Engineer: The target is a bacterial Spx/MgsR family RNA polymerase-binding regulatory protein: MALTVYGIPTCGTCKKACQWLDSHGIAYSFVNTKLNPPNRETIADWVNTLGAKPMRNTSGQSYRALGDEKKTWTDDQWIDAFAADAMLLKRPLWVKDSQAVLVGFRASDDELKVALG

The starting binder is a nanobody, numbered sequentially along its chain: QVQLQESGGGLVQAGGSLRLSCVASGRTESIRNRVWFRQAPGKERKFVAAIGKGSPFYAESVKGRFTISRDNAKNTVHLQMNSLKPEDTAVYYCHSFDSKKMREYWGKGTQVTVSS

Computed backbone of the complex, before any changes:
């Protein structure tokens, strides 16, 4: 299982996710999306797998700063937005074996355990 | 802080072998795992292999050909690459992550070129 966690070091949920992985002896890599934002091709692959809606960080300042135009954006427009500002990506985002499998983290989440297999 | 240094890259014919090394130095006590990534020209970095406390893990494209191992006495991780293909041509990066400090560490990379 090749596992990558995409997120931001200042994100408490990302820290909890990484510490959960450590406590379970699960090997992973962490990619700081603020310093190393994913390119458009990668984001498009993620959106094609997960859909843009679950990937939106609707709680952040970047999302709130977007105008009402975002209400009519297509997935392609969301891919462009995510590529332009990685702070719009909900985190952590989990990539297993080069495929996006989940967004977010809850320690008791059965969905996470199934997704990581 | 932690520094990671890769070595062992080079030019090799298809079907050949190379052995990469990644030496960790500095304050390494909280380093739990070591990960190899590779980056072909014009592509994003892709996962290759990881070793931590448990069993190693491999990308599907390298399973059966690459072996990751650890020498704790030297704070070194190795990547044995057998049956190399032109598709394996890339810069290979060593990576580690400290979840306590939320800090990434990356080496500068070592070039692997596989000719037909």
């Amino acid at each position: 299982m090749a596992l990558t966690v995409y997120g931001i070091p200042t994100c408490g949920t990302c820290k909890k996710a990484c510490q959960w992985l450590d406590s379970h002896g699960i090997a992973y890599s962490f990619v700081n999306t603020k310093l190393n934002p994913p390119n458009r091709e990668t984001i498009a692959d993620w959106v094609n797998t997960l859909g843009a809606k679950p990937m939106r960080n609707t709680s952040g300042q970047s999302y709130r700063a977007l105008g009402d135009e975002k209400k009519t954006w297509t997935d392609d427009q969301w891919i462009d937005a995510f590529a332009a500002d990685a702070m719009l990506l909900k985190r952590p985002l989990w990539v297993k074996d080069s495929q996006a499998v989940l967004v977010g983290f809850r320690a008791s989440d059965d969905e996470l355990k199934v997704a990581l297999g | 802080q932690v520094q990671l240094q890769e070595s062992g890259g080079g030019l090799v014919q298809a079907g050949g072998s190379l052995r990469l090394s990644c030496v960790a130095s500095g304050r390494t006590e909280s380093i739990r795992n070591r990960v190899w990534f590779r980056q072909a020209p014009g592509k994003e970095r892709k996962f290759v292999a990881a070793i931590g406390k448990g069993s190693p893990f491999y990308a599907e494209s390298v399973k059966g050909r690459f072996t990751i191992s650890r020498d704790n006495a030297k704070n070194t991780v190795h990547l044995q690459m057998n049956s190399l293909k032109p598709e394996d041509t890339a810069v290979y990066y060593c990576h580690s992550f400290d979840s306590k400090k939320m800090r990434e560490y990356w080496g500068k990379g070592t070039q692997v070129t596989v000719s037909s």

What does the site look like?

Analyst: The target offers a helical face with Cys14, Lys15, Cys18, Gln19 and Asp22, beside a strand carrying Ser29, Phe30 and Asn32. The loop from Gly25 to Tyr28 links them, with Pro9 and the N-terminus nearby. The nanobody starts with CDR3 against the helix and strand, and CDR2 near the N-terminus. All structures and effects here come from prediction, and none rests on a binding measurement.

Engineer: The first step makes two CDR3 swaps, Phe97Tyr and Ser99Gly. What happens?

Analyst: Predicted affinity decreases. The binder's Phe97 packs against target Cys18, Tyr28 and Phe30, while its Ser99 touches target Cys18 and hydrogen-bonds to Asp22. The variant has no reliable placement on the target. Adding a hydroxyl to a largely nonpolar patch could be costly, as could removing the one that meets Asp22. The starting design remains the current lead.

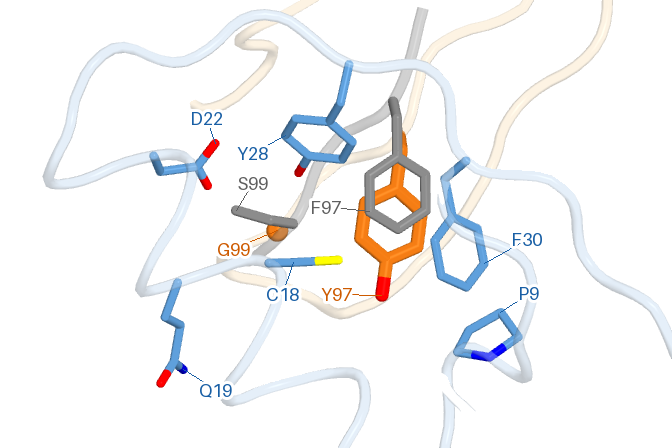
Phe97Tyr and Ser99Gly near target Cys18, Asp22, Tyr28 and Phe30, with old side chains gray, new ones orange and target residues blue. The close-ups each come from a single predicted structure, whose polar contacts are dashed; the description keeps to bonds found in a majority of the models.

Engineer: And Ser99Met alone?

Analyst: It also decreases predicted affinity, leaving the binding mode uncertain, and is dropped. Methionine is longer than serine and cannot donate the hydrogen bond to target Asp22, so I infer that this position favors a small donor.

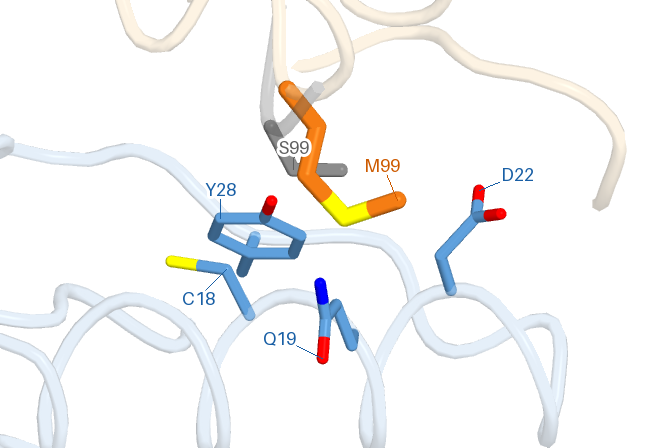
Ser99Met beside target Cys18, Gln19, Asp22 and Tyr28.

Engineer: What about Val35Leu in CDR1 with Phe97Glu?

Analyst: Predicted affinity decreases, so neither is kept. The binder's Val35 rests against target Ser29, where leucine would need more room. Glutamate would bring a charge to the target's Cys18, Tyr28 and Phe30 patch. That looks unfavorable, but with both changed and no dependable structure, I cannot assign the loss.

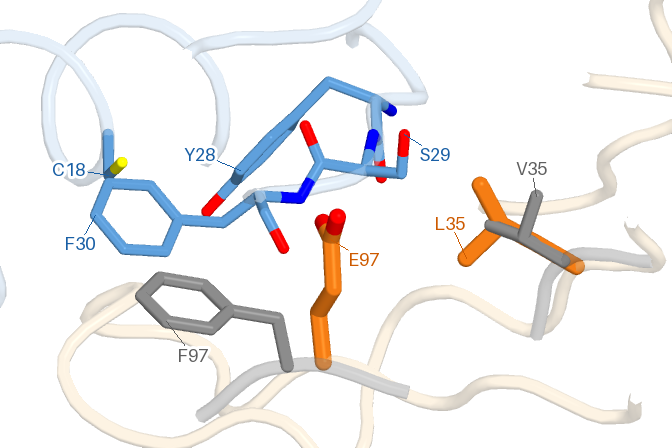
Phe97Glu and Val35Leu overlaid on the earlier design's pose, near target Cys18, Tyr28, Ser29 and Phe30.

Engineer: How do Phe97Ile and Met102Leu fare in CDR3?

Analyst: They decrease predicted affinity, and the current lead stands. The binder's Met102 lies among target Pro9, Cys14, Lys15 and Phe30, next to the patch its Phe97 covers. Both replacements are hydrophobic, yet no convincing complex emerges. Shape may matter, since isoleucine branches close to the backbone and leucine lacks methionine's flexible reach.

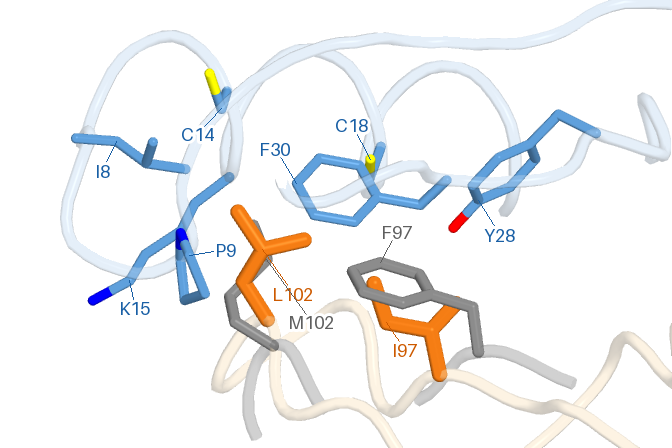
Met102Leu and Phe97Ile among target Pro9, Cys14, Lys15, Cys18, Tyr28 and Phe30.

Engineer: Next come Arg32Lys in CDR1 and Gly54Arg in CDR2.

Analyst: Predicted affinity increases, making this the current lead. The binder's Arg32 only grazes target Asp22, whereas Lys32 packs against that acidic residue. Its Gly54 has no lasting contact, but Arg54 lies against target Gly25 and Ile26 and forms a backbone-to-backbone hydrogen bond with Gly25. Binder Lys53 also reaches Gly25, while Val35 leaves target Ser29 and framework Glu44 leaves target Asn39. The new contacts plausibly outweigh those losses, though neither swap earns separate credit.

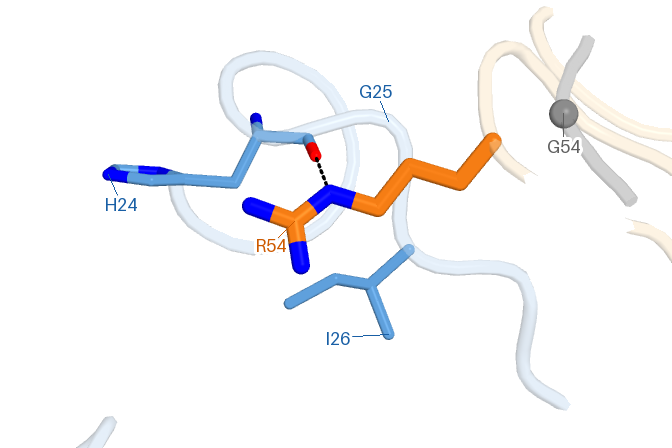
Gly54Arg beside target His24, Gly25 and Ile26.

Engineer: What follows from Ser55Thr in CDR2 with Arg103Thr in CDR3?

Analyst: Predicted affinity is essentially unchanged, so they are not carried forward. Neither position holds a steady target contact before or after. Binder Lys53 slips off target Gly25, and binder Arg54 off target Ile26, at no evident cost.

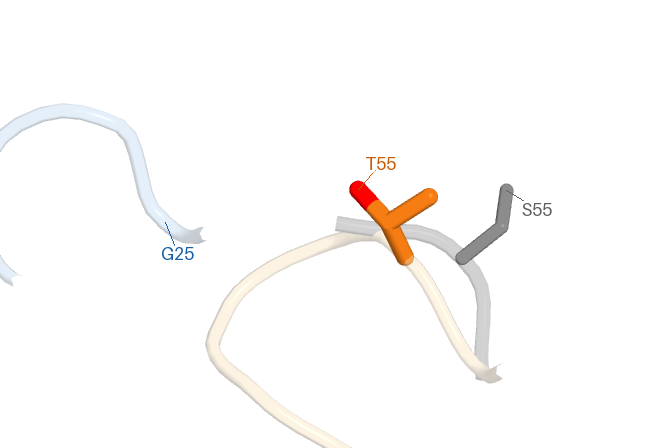
Ser55Thr near target Gly25.

Engineer: And Ser30Asn in CDR1 together with Phe97Leu?

Analyst: This pair increases predicted affinity and joins the current lead. Binder position 30 stays out of contact, while Leu97 covers target Cys18, Tyr28 and Phe30 as phenylalanine does, so an aromatic ring is not required. Binder Asn33 gains a hydrogen bond to target Asp22 and packs against Tyr28. Binder Val35 returns to target Ser29, although Arg54 loses target Ile26. The smaller leucine may let CDR1 settle closer, but its effect is not isolated.

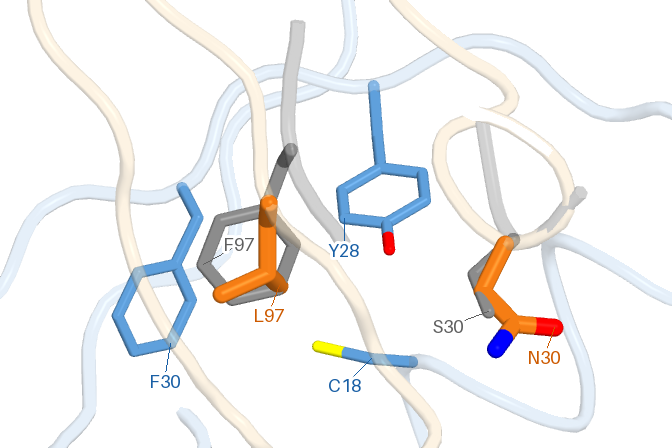
Phe97Leu and Ser30Asn, with target Cys18, Tyr28 and Phe30.

Engineer: What do Arg34Tyr in CDR1 and Lys53Ala in CDR2 do?

Analyst: Predicted affinity increases again, and both enter the current lead. Binder position 34 has no consistent contact either way, and Ala53 merely brushes target Gly25, where lysine packs. Binder Asn33 trades its hydrogen bond to target Asp22 for one to the backbone of Tyr28. The contacts at the swapped positions do not explain the gain.

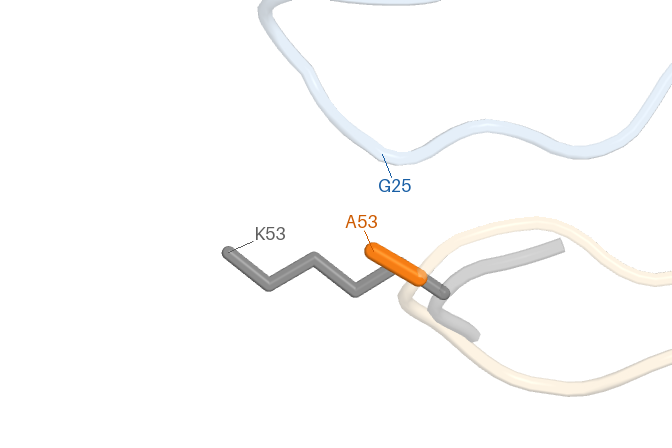
Lys53Ala beside target Gly25.

Engineer: Now Asn33Tyr in CDR1, with Ala50Leu in CDR2?

Analyst: Predicted affinity decreases sharply, and the pair is discarded. The binder's Asn33 packs against target Tyr28 and bonds to its backbone, while its Ala50 lightly touches target Ala27 and Tyr28. Both swaps add bulk there, and tyrosine gives up the short amide. Crowding is plausible, though the variant has no trustworthy pose to show it.

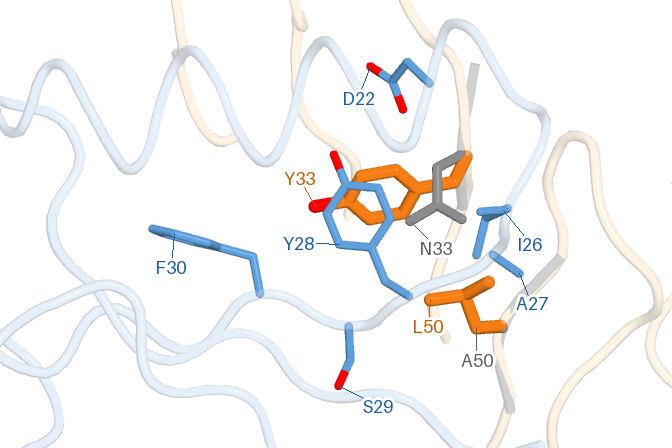
Asn33Tyr and Ala50Leu overlaid on the earlier design's pose, near target Asp22, Ala27, Tyr28 and Ser29.

Engineer: How about Phe57Asp in CDR2 with Ser99Lys?

Analyst: There is a large decrease in predicted affinity, so the current lead stays. The binder's Phe57 covers target Met1, Ala2, Leu3, Ala27 and Tyr28. Its Ser99 sits against target Cys18 and Gln19, bonded to Asp22. The variant cannot be placed with confidence. Lysine complements Asp22 in charge but may be too long here, and this step alone cannot separate the swaps.

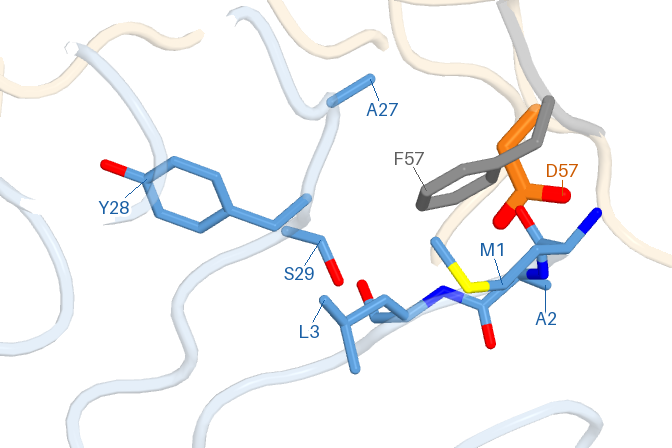
Phe57Asp overlaid on the earlier design's pose, near target Met1, Ala2, Leu3, Ala27 and Tyr28.

Engineer: What does Ser55Thr do by itself?

Analyst: Predicted affinity holds about level, and serine stays. The binder's Ser55 only skims target Ala27, and threonine makes no stable contact, so the extra methyl group seems to have nothing to pack against.

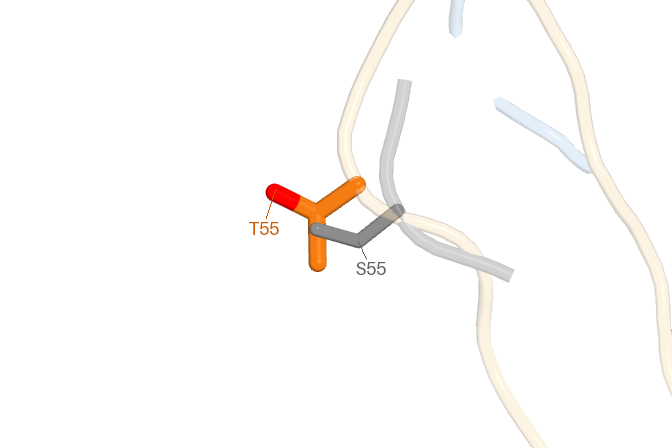
Ser55Thr, with no target residue close enough to be drawn.

Engineer: And the acidic pair, Arg54Glu and Ser99Asp?

Analyst: Predicted affinity decreases steeply, and neither is retained. The binder's Arg54 hydrogen-bonds to the backbones of target His24 and Gly25, and its Ser99 to target Asp22. No credible arrangement appears for the variant. Aspartate would face a like charge at Asp22, and glutamate lacks arginine's side-chain donors, so either could contribute.

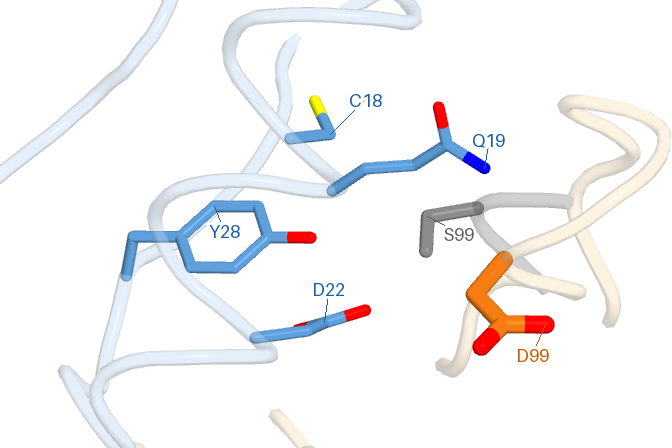
Ser99Asp overlaid on the earlier design's pose, near target Cys18, Gln19, Asp22 and Tyr28.

Engineer: What happens with Leu97Phe and Glu104Lys in CDR3?

Analyst: They bring a large decrease in predicted affinity and are set aside. The binder's Leu97 sits on the hydrophobic patch, and its Glu104 packs against target Phe30 and hydrogen-bonds to target Asn32. The variant's pose is unresolved. Phenylalanine works at 97 in earlier designs, which makes the charge reversal the likelier cause, though the ring may no longer fit the altered loops.

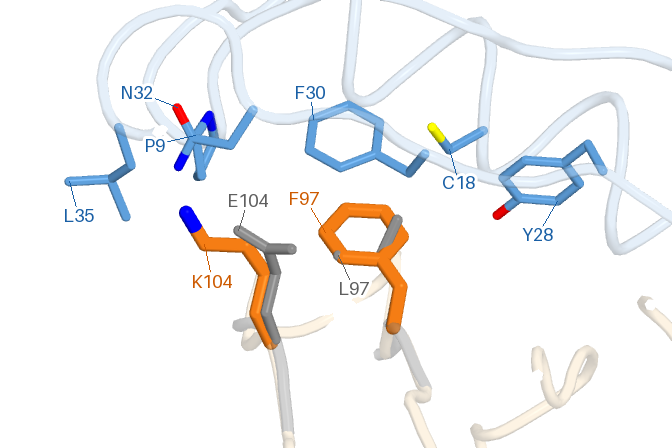
Leu97Phe and Glu104Lys overlaid on the earlier design's pose, near target Cys18, Tyr28, Phe30 and Asn32.

Engineer: And Phe57Asp on its own?

Analyst: Predicted affinity increases, giving a new current lead. The binder's Asp57 gives up the ring's packing against target Leu3, Ala27 and Tyr28, but stays against Met1 and Ala2 and hydrogen-bonds to the backbones of Met1, Ala2 and Leu3. A carboxylate suits the exposed backbone NH groups of a chain's beginning, which probably explains the gain. It also points to Ser99Lys as the damaging swap in the earlier pair.

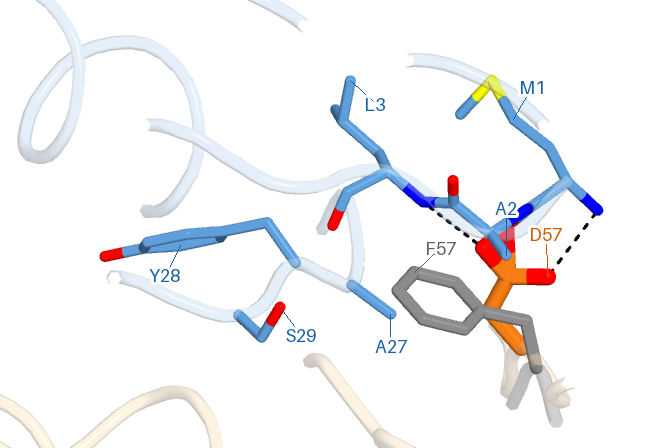
Phe57Asp beside target Met1, Ala2, Leu3, Ala27 and Tyr28.

Engineer: What about Ile51Arg in CDR2?

Analyst: It leaves predicted affinity much the same and is not adopted. Isoleucine and arginine both make only glancing contact with target Ala27, suggesting that this side chain contributes little to the interface.

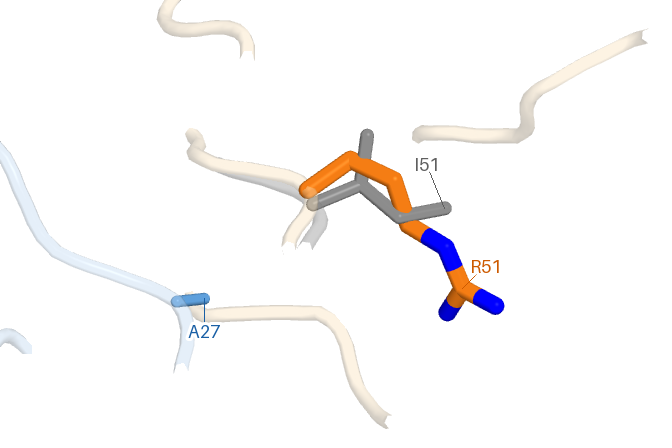
Ile51Arg near target Ala27.

Engineer: And Gly52Ser with Pro56Thr, in the same loop?

Analyst: Predicted affinity increases, and both pass into the current lead. The binder's Ser52 packs against target Gly25, Ile26 and Ala27, which glycine only grazes. Its Thr56 remains peripheral, brushing target Ala27 as proline does, plus Met1. Binder Ser55 gains hydrogen bonds to the backbones of target Gly25 and Ala27. Binder Asp57 now touches Ala27 but loses its bonds to target Met1 and Ala2. Together, the swaps appear to fit CDR2 more closely to the target loop.

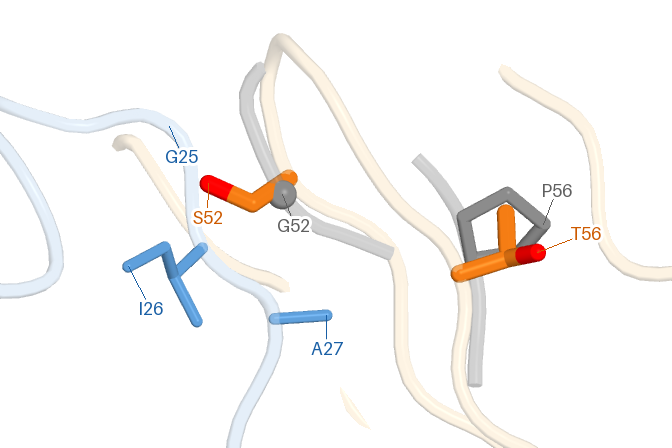
Gly52Ser and Pro56Thr beside target Gly25, Ile26 and Ala27.

Engineer: Which design is best overall?

Analyst: That last one, with a confidently modelled interface and a large increase in predicted affinity over the start. It carries Ser30Asn, Arg32Lys, Arg34Tyr, Gly52Ser, Lys53Ala, Gly54Arg, Pro56Thr, Phe57Asp and Phe97Leu.

Its sequence is: QVQLQESGGGLVQAGGSLRLSCVASGRTENIKNYVWFRQAPGKERKFVAAISARSTDYAESVKGRFTISRDNAKNTVHLQMNSLKPEDTAVYYCHSLDSKKMREYWGKGTQVTVSS

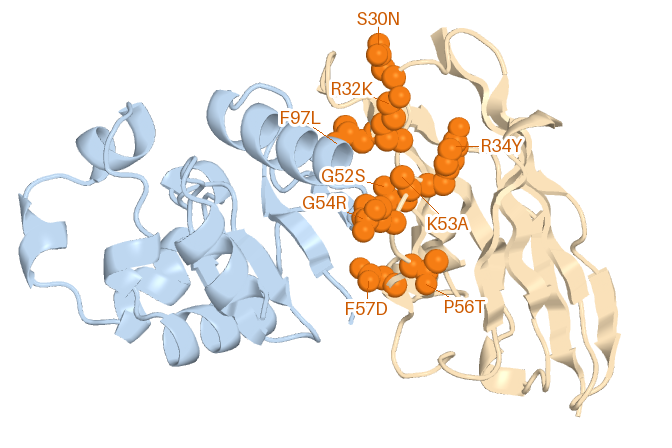
The final complex, with the target pale blue, the binder pale orange and side chains that differ from the start as orange spheres.

Engineer: So what does this target want from a binder?

Analyst: The predictions favor hydrophobic cover around target Cys18 and Phe30, supplied by binder Leu97 and Met102, with Glu104 alongside. At target Asp22, they favor the small hydroxyl of binder Ser99, with Lys32 nearby. Every variant replacing Ser99 fares worse, though only methionine is tried alone.

They also favor polar groups that meet the target's backbone: binder Asn33 at Tyr28, Arg54 and Ser55 along the Gly25 loop, and Asp57 at the N-terminus, the only swap shown to help by itself. A small Ser52 fits against that same loop, while binder positions 51 and 103 appear tolerant.

On the binder, the predictions argue against a long or charged residue at 99. Less certainly, because those swaps come in pairs, they disfavor polar or beta-branched residues at 97, bulk at 33 and 50, an acid at 54 and a positive charge at 104.